# A nanobody against a Campylobacterota nucleotidyltransferase

A phenylalanine sits on a helix of this Campylobacterota nucleotidyltransferase, and side chains from all three of a nanobody's binding loops, the CDRs, gather around its ring. Nearby lie more hydrophobic residues and a strand bearing acidic side chains.

Target sequence: MDKTTLLLKLKALQPIYQKEGVLLLGIFGSYARGEEKEMSDIDILIETTPQFLKTYKGFRAFSKLDEMKEELEKIFQKNIDFVDKEGLKQHNNSYILENTLYVS

Starting nanobody: QVQLVESGGGLVQAGGSLRLSCAASGFSLRLADSAWFRRAPGKEREFVAMISANRGILFYTDSVKGRFTISRDHAKNTVSLQMNSLRPEDTAVYYCATLLLATGREYWGQGTRVTVSA

In silico complex, binder last:
Amino acid sequence: MDKTTLLLKLKALQPIYQKEGVLLLGIFGSYARGEEKEMSDIDILIETTPQFLKTYKGFRAFSKLDEMKEELEKIFQKNIDFVDKEGLKQHNNSYILENTLYVS
Amino acid sequence: QVQLVESGGGLVQAGGSLRLSCAASGFSLRLADSAWFRRAPGKEREFVAMISANRGILFYTDSVKGRFTISRDHAKNTVSLQMNSLRPEDTAVYYCATLLLATGREYWGQGTRVTVSA
């Protein structure tokens, strides 16, 4: 599965996750560069809304994200990594943020 | 025996920095979600930052984004919270907490006090 197909599938999934307060922003890593191998993880850049952390307090936020990751892993039959956009901004010039292919 | 011991709290002026550390014993942090919570005077305990056991997913509450950084050191079996650009409203007792994935049990440290003066 190439990056174009991956982005189209993520676009179709966005409304489901956005309803739960998780924004599927785009992909990075090997899939974004077209260098993916059979065992490559799919690296997804995400952002949570304030309502997500109000709804899923404390460790429940992680349980909910783990559920979402597992759902996507079943759909794509690949390991999924989530990276939070706000966590990356701490470096101001993050390579990941500049090289993310965003879902349009 | 599971034990969490926080350290690094203290008094600091606004704009300053502190680094909190939480040493875990009796289990590996690779097998647990880890978090920092805080309780300000007269308020309920609130979430501050979390790091997942798997894949290192990071979460921060809105008020600390861009100022606080959670990290793990697997060799020392510690989770840390680097707190920069501290504000008086960050004054609280900070608690290290873990959720062991295999059992679903939560463990909590005794807390470390952070006081940020104007």

Every structure and binding outcome here is a computational prediction, and none comes from an assay. Each design makes one change to the incumbent, the best design so far. Residues are numbered sequentially along each chain, not by an antibody scheme. That makes the central phenylalanine target F59, and the binder happens to have an F59 of its own.

## CDR3 and the central phenylalanine

The first design changes L to E at binder position 99, in CDR3, and predicted affinity stays about the same. Glutamate lies against target F59 as leucine does. Elsewhere, binder R55 loses its salt bridge to target D81, while new contacts form with target P50, E86 and Q90. These shifts may offset one another, and the start remains the incumbent.

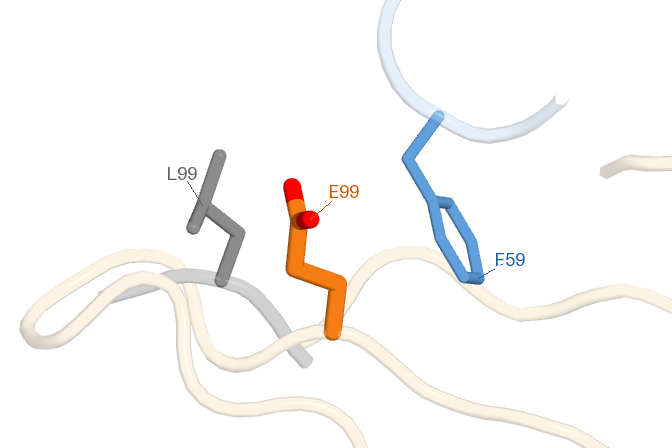
L to E at binder position 99, with the old side chain in gray, the new one in orange and target F59 in blue. Only one of the repeated predictions is pictured each time, with dashes for its possible hydrogen bonds; the text follows the consensus of the predictions, so the two can differ.

Changing L to Q at position 99 also leaves predicted affinity level. Glutamine keeps the contact with target F59, perhaps because its methylene groups can stand in for part of the leucine. L99 stays.

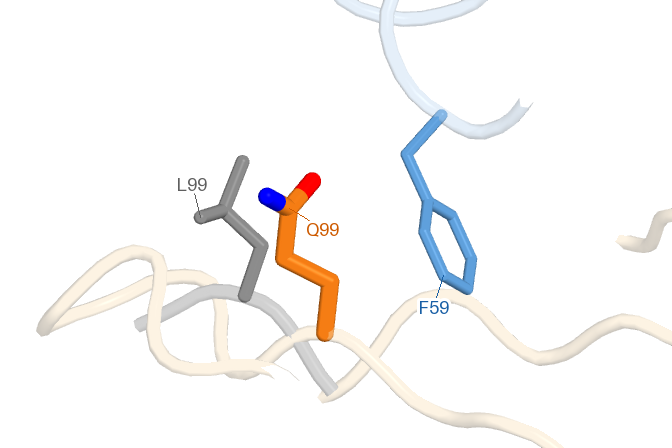
L to Q at binder position 99, beside target F59.

## CDR2 and the base of CDR3

With L to I at position 58, in CDR2, predicted affinity is higher. Leucine only grazes target D84, whereas isoleucine rests on target G87. A glycine leaves part of a helix's surface open, and a side chain that branches close to the backbone may fit that spot better. This design becomes the incumbent.

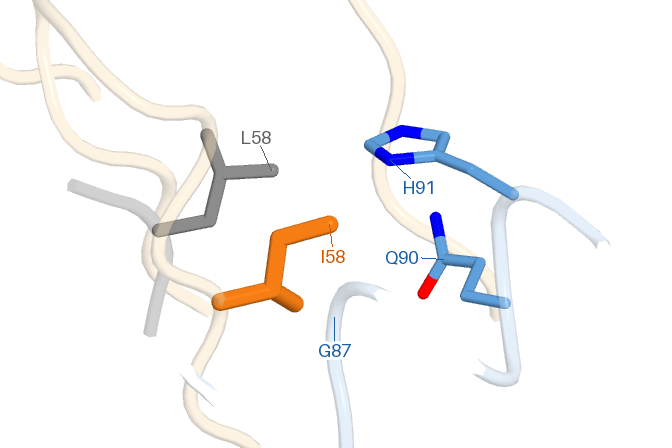
L to I at binder position 58, with target G87, Q90 and H91.

T to M at position 98, in CDR3, makes no real difference to predicted affinity. Both side chains are at the fringe of target F59, so methionine's extra length adds no packing. Threonine is kept.

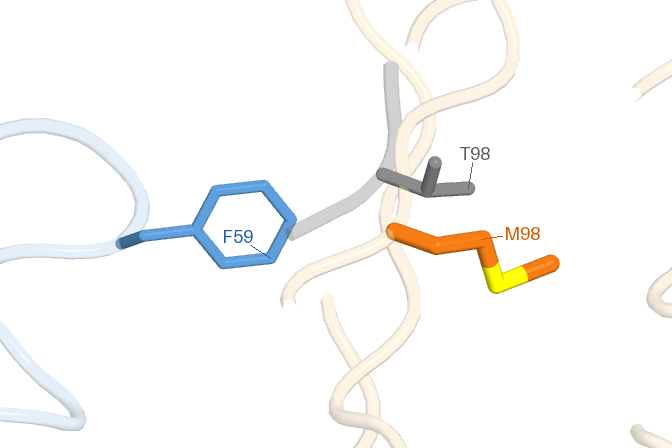
T to M at binder position 98, near target F59.

Back in CDR2, I to M at position 57 lowers predicted affinity. Methionine still meets target F62 and L65 and trades target D84 for F82. Binder F59, however, loses target F52 and A61 while picking up D84. The flexible, unbranched chain may support the surrounding packing less well, and I57 stays.

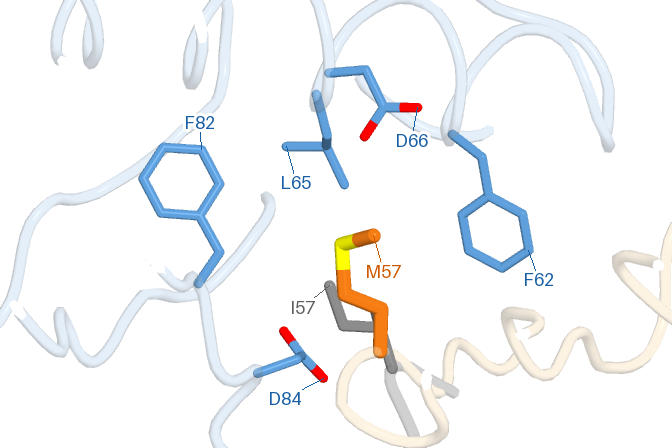
I to M at binder position 57, among target F62, L65, D66, F82 and D84.

For I to K at position 58, predicted affinity is much lower. Isoleucine sits against target G87, but the lysine design cannot be placed on the target reliably, so there are no new contacts to interpret. The incumbent keeps I58.

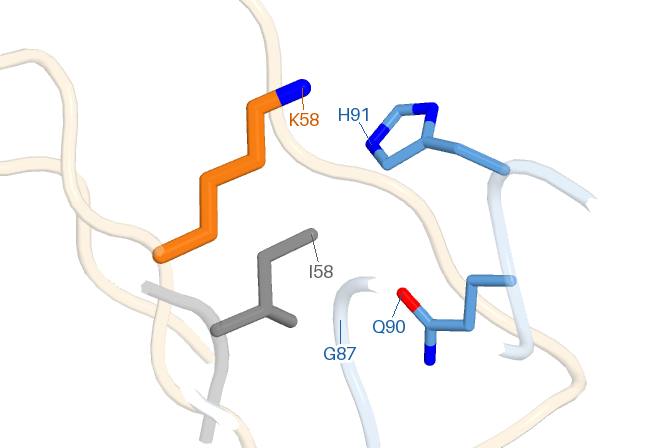
I to K at binder position 58, with target G87, Q90 and H91.

Changing T to F at position 98 leaves predicted affinity about where it is. Even an aromatic ring only brushes target F59, and a new contact between binder I58 and target H91 brings no clear benefit. Position 98 seems to contribute little to the interface, and it remains threonine.

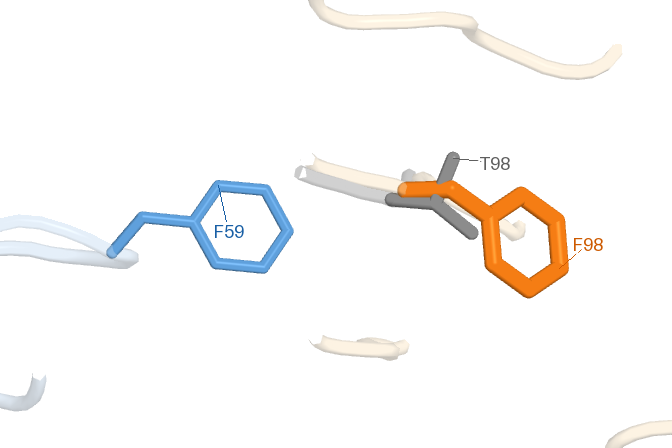
T to F at binder position 98, near target F59.

## The acidic strand and the edges of the site

G to K at position 56, in CDR2, raises predicted affinity. Glycine makes only a glancing contact with target G87. Lysine lies along target D81 and V83 and forms a salt bridge with D81, while its backbone hydrogen-bonds to that of target D84. Its hydrocarbon stem and positive tip seem well matched to a strand that mixes hydrophobic and acidic residues. Although binder I57 loses touch with target L65, this is the new incumbent.

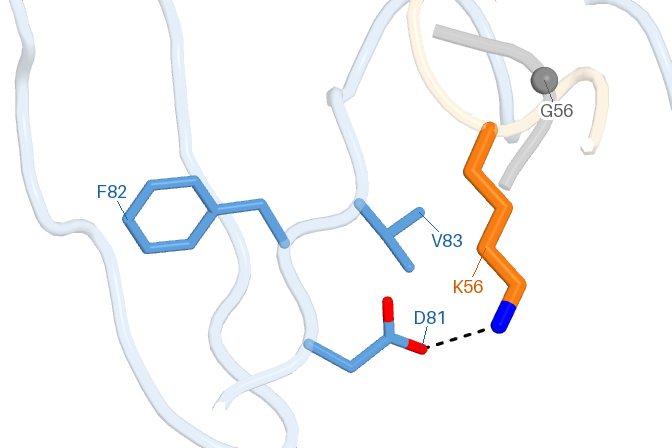
G to K at binder position 56, alongside target D81, F82 and V83.

In CDR1, D to W at position 33 gives lower predicted affinity. Tryptophan keeps aspartate's contacts with target F59 and F62 and adds target S63. It also removes a negative charge that lies near target D66 in the starting design. The contacts do not explain the loss, and D33 is retained.

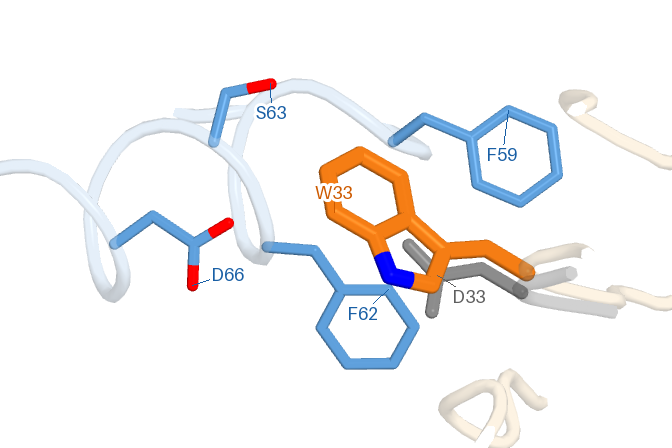
D to W at binder position 33, with target F59, F62, S63 and D66.

The next design changes R to E at position 55, in CDR2, and predicted affinity is higher. By now the arginine no longer pairs with target D81 as it does at the start, and either residue merely skims target H91. Binder I57 regains target L65. Reversing the charge may help the loop settle beside the positive K56, though no direct contact accounts for the gain. E55 joins K56 and I58 in the incumbent.

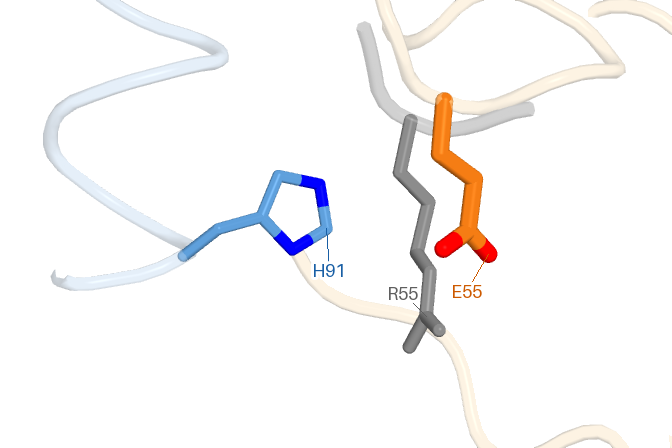
R to E at binder position 55, near target H91.

## In and around the hydrophobic patch

I to H at position 51, in CDR2, sends predicted affinity much lower. Neither residue has much contact with target F62, but binder I58 and the framework residue Y60 both lose target E86. Isoleucine may brace the loop from within the nanobody, a job poorly suited to a polar ring. I51 stays.

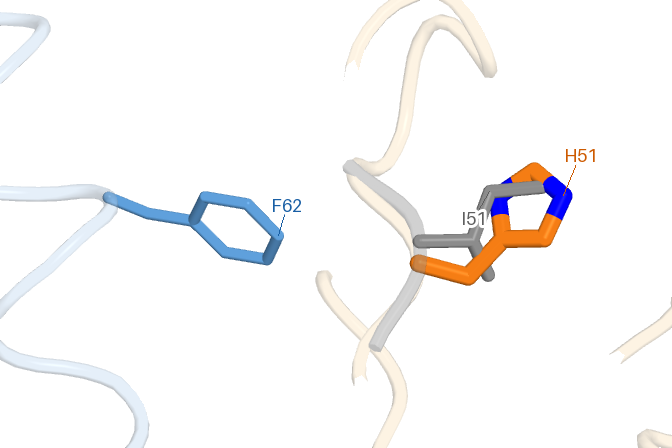
I to H at binder position 51, near target F62.

L to E at position 99 is tried again on the current incumbent, and this time predicted affinity is lower. Glutamate still touches target F59, but binder I58 loses a backbone hydrogen bond to target D84. The starting design has no such bond to lose, which may be why the same change is neutral there. Leucine is kept.

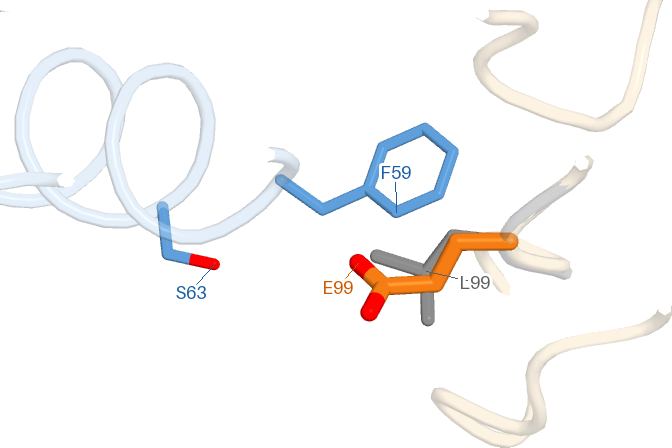
L to E at binder position 99, with target F59 and S63.

With I to H at position 57, predicted affinity is far lower. The incumbent's isoleucine nestles among target I46, F62, L65, F82, V83 and D84. Histidine keeps only F62, L65 and F82, adding a hydrogen bond to the F82 backbone, while binder I58 loses its hold on target D84 and E86. The new polar bond apparently cannot repay the lost packing, and the change is dropped.

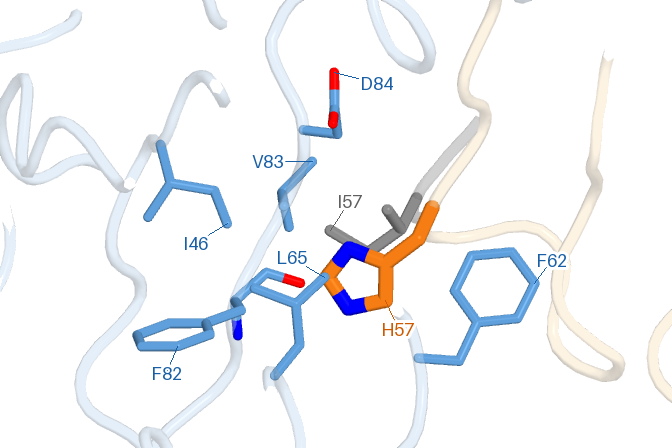
I to H at binder position 57, among target I46, F62, L65, F82, V83 and D84.

A to M at position 97, in CDR3, lowers predicted affinity sharply. Both residues contact target F59, and the losses appear over in CDR2: binder I57 leaves target I46, and binder I58 gives up target D84 and E86. A larger side chain against F59 may push the whole nanobody out of position. Alanine stays.

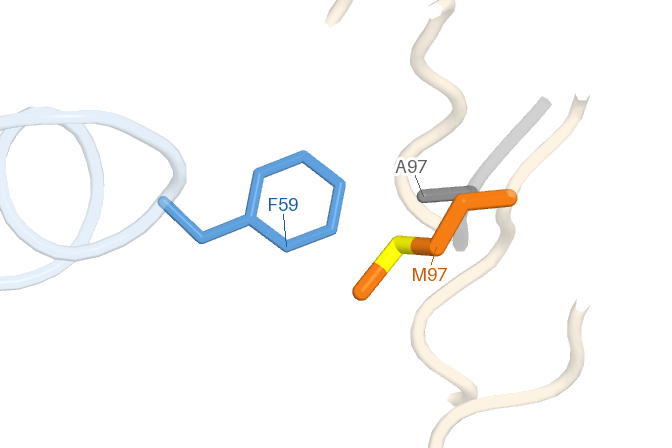
A to M at binder position 97, beside target F59.

Changing I to T at position 57 makes predicted affinity much lower. Of isoleucine's broad set of partners, threonine reaches only target F62, and binder I58 again loses target D84 and E86. Threonine branches like isoleucine but is smaller and polar. Taken with methionine and histidine, it suggests that size, shape and hydrophobicity all matter here. I57 is retained.

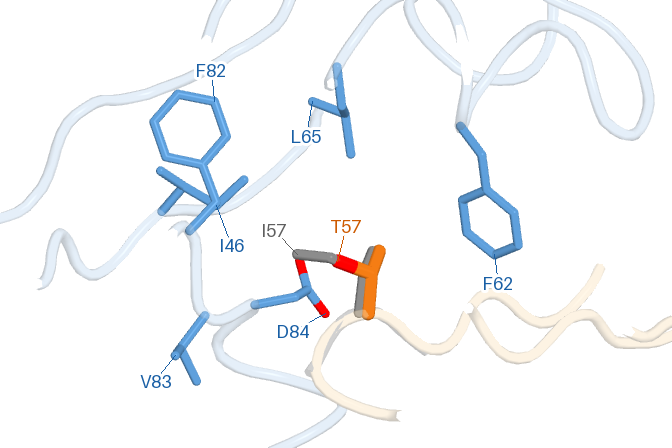
I to T at binder position 57, among target I46, F62, L65, F82, V83 and D84.

For M to Y at position 50, in CDR2, predicted affinity is far lower. Methionine lies across target G58, F59 and F62, while the tyrosine design yields no trustworthy model of the complex. A rigid ring may not fit where a flexible chain does, but there are no contacts to confirm it. M50 stays.

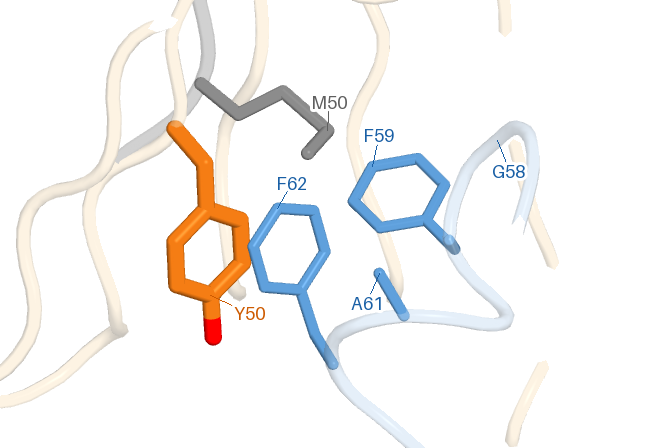
M to Y at binder position 50, with target G58, F59, A61 and F62.

## Where the strand meets the helix

I to R at position 58 results in much lower predicted affinity. In the incumbent, isoleucine rests against target E86, G87 and Q90, and its backbone hydrogen-bonds to target D84. Arginine exchanges all of this for target H91, while binder Y60 picks up target Q90. As with lysine, a long charged chain seems a poor match for this surface, so I58 remains.

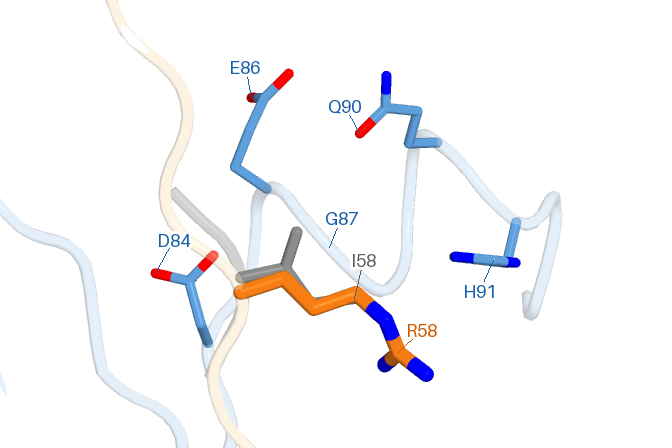
I to R at binder position 58, with target D84, E86, G87, Q90 and H91.

With K to I at position 56, predicted affinity is far lower. Isoleucine keeps the contact with target V83 but loses the salt bridge to D81 and the backbone bond to D84. Its neighbours also suffer: binder I57 loses target I46 and L65, and binder I58 loses its own bond to D84. Hydrophobic contact alone appears insufficient to hold the loop against the strand, and K56 is kept.

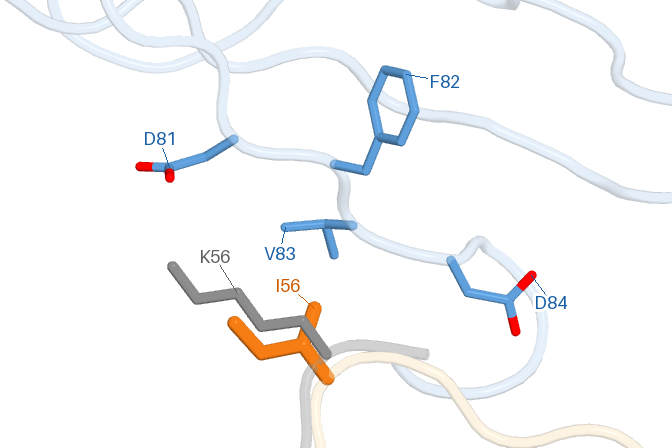
K to I at binder position 56, alongside target D81, F82, V83 and D84.

## The whole interface

The best design carries three CDR2 changes: R to E at position 55, G to K at position 56 and L to I at position 58. Its predicted affinity is much higher than that of the start, and its interface is modelled with moderate confidence.

Final nanobody: QVQLVESGGGLVQAGGSLRLSCAASGFSLRLADSAWFRRAPGKEREFVAMISANEKIIFYTDSVKGRFTISRDHAKNTVSLQMNSLRPEDTAVYYCATLLLATGREYWGQGTRVTVSA

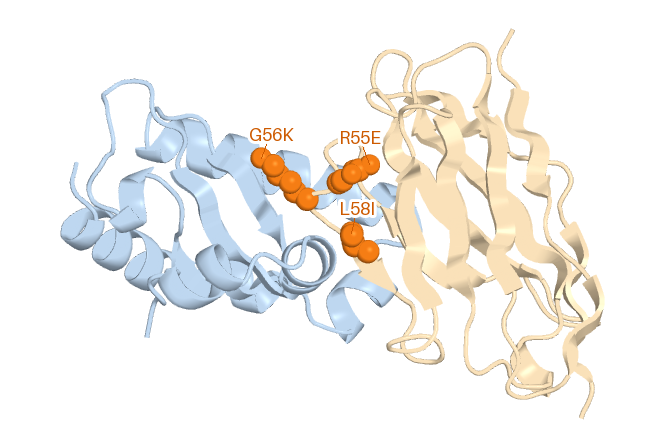
The final complex, with the target in pale blue, the binder in pale orange and the side chains that differ from the start as orange spheres.

The predictions favor a binder whose CDR2 lies closely along the target strand from D81 to D84. That means lysine at binder position 56 to pair with target D81, isoleucine at 57 to fill the hydrophobic patch, and isoleucine at 58 against the helix at target G87. Backbone hydrogen bonds from positions 56 and 58 to target D84 complete the arrangement. Binder F59, which is never varied, adds broad aromatic packing beside them.

Around target F59 and F62, the predictions favor keeping the binder's small A97 and flexible M50, along with D33 and L99. They also prefer I51 and E55, although these make little direct contact, while position 98 tolerates both larger residues tried. The changes to avoid are polar residues or methionine at 57, long positive chains at 58, loss of the lysine at 56, histidine at 51, glutamate at 99 and extra bulk at 33, 50 or 97.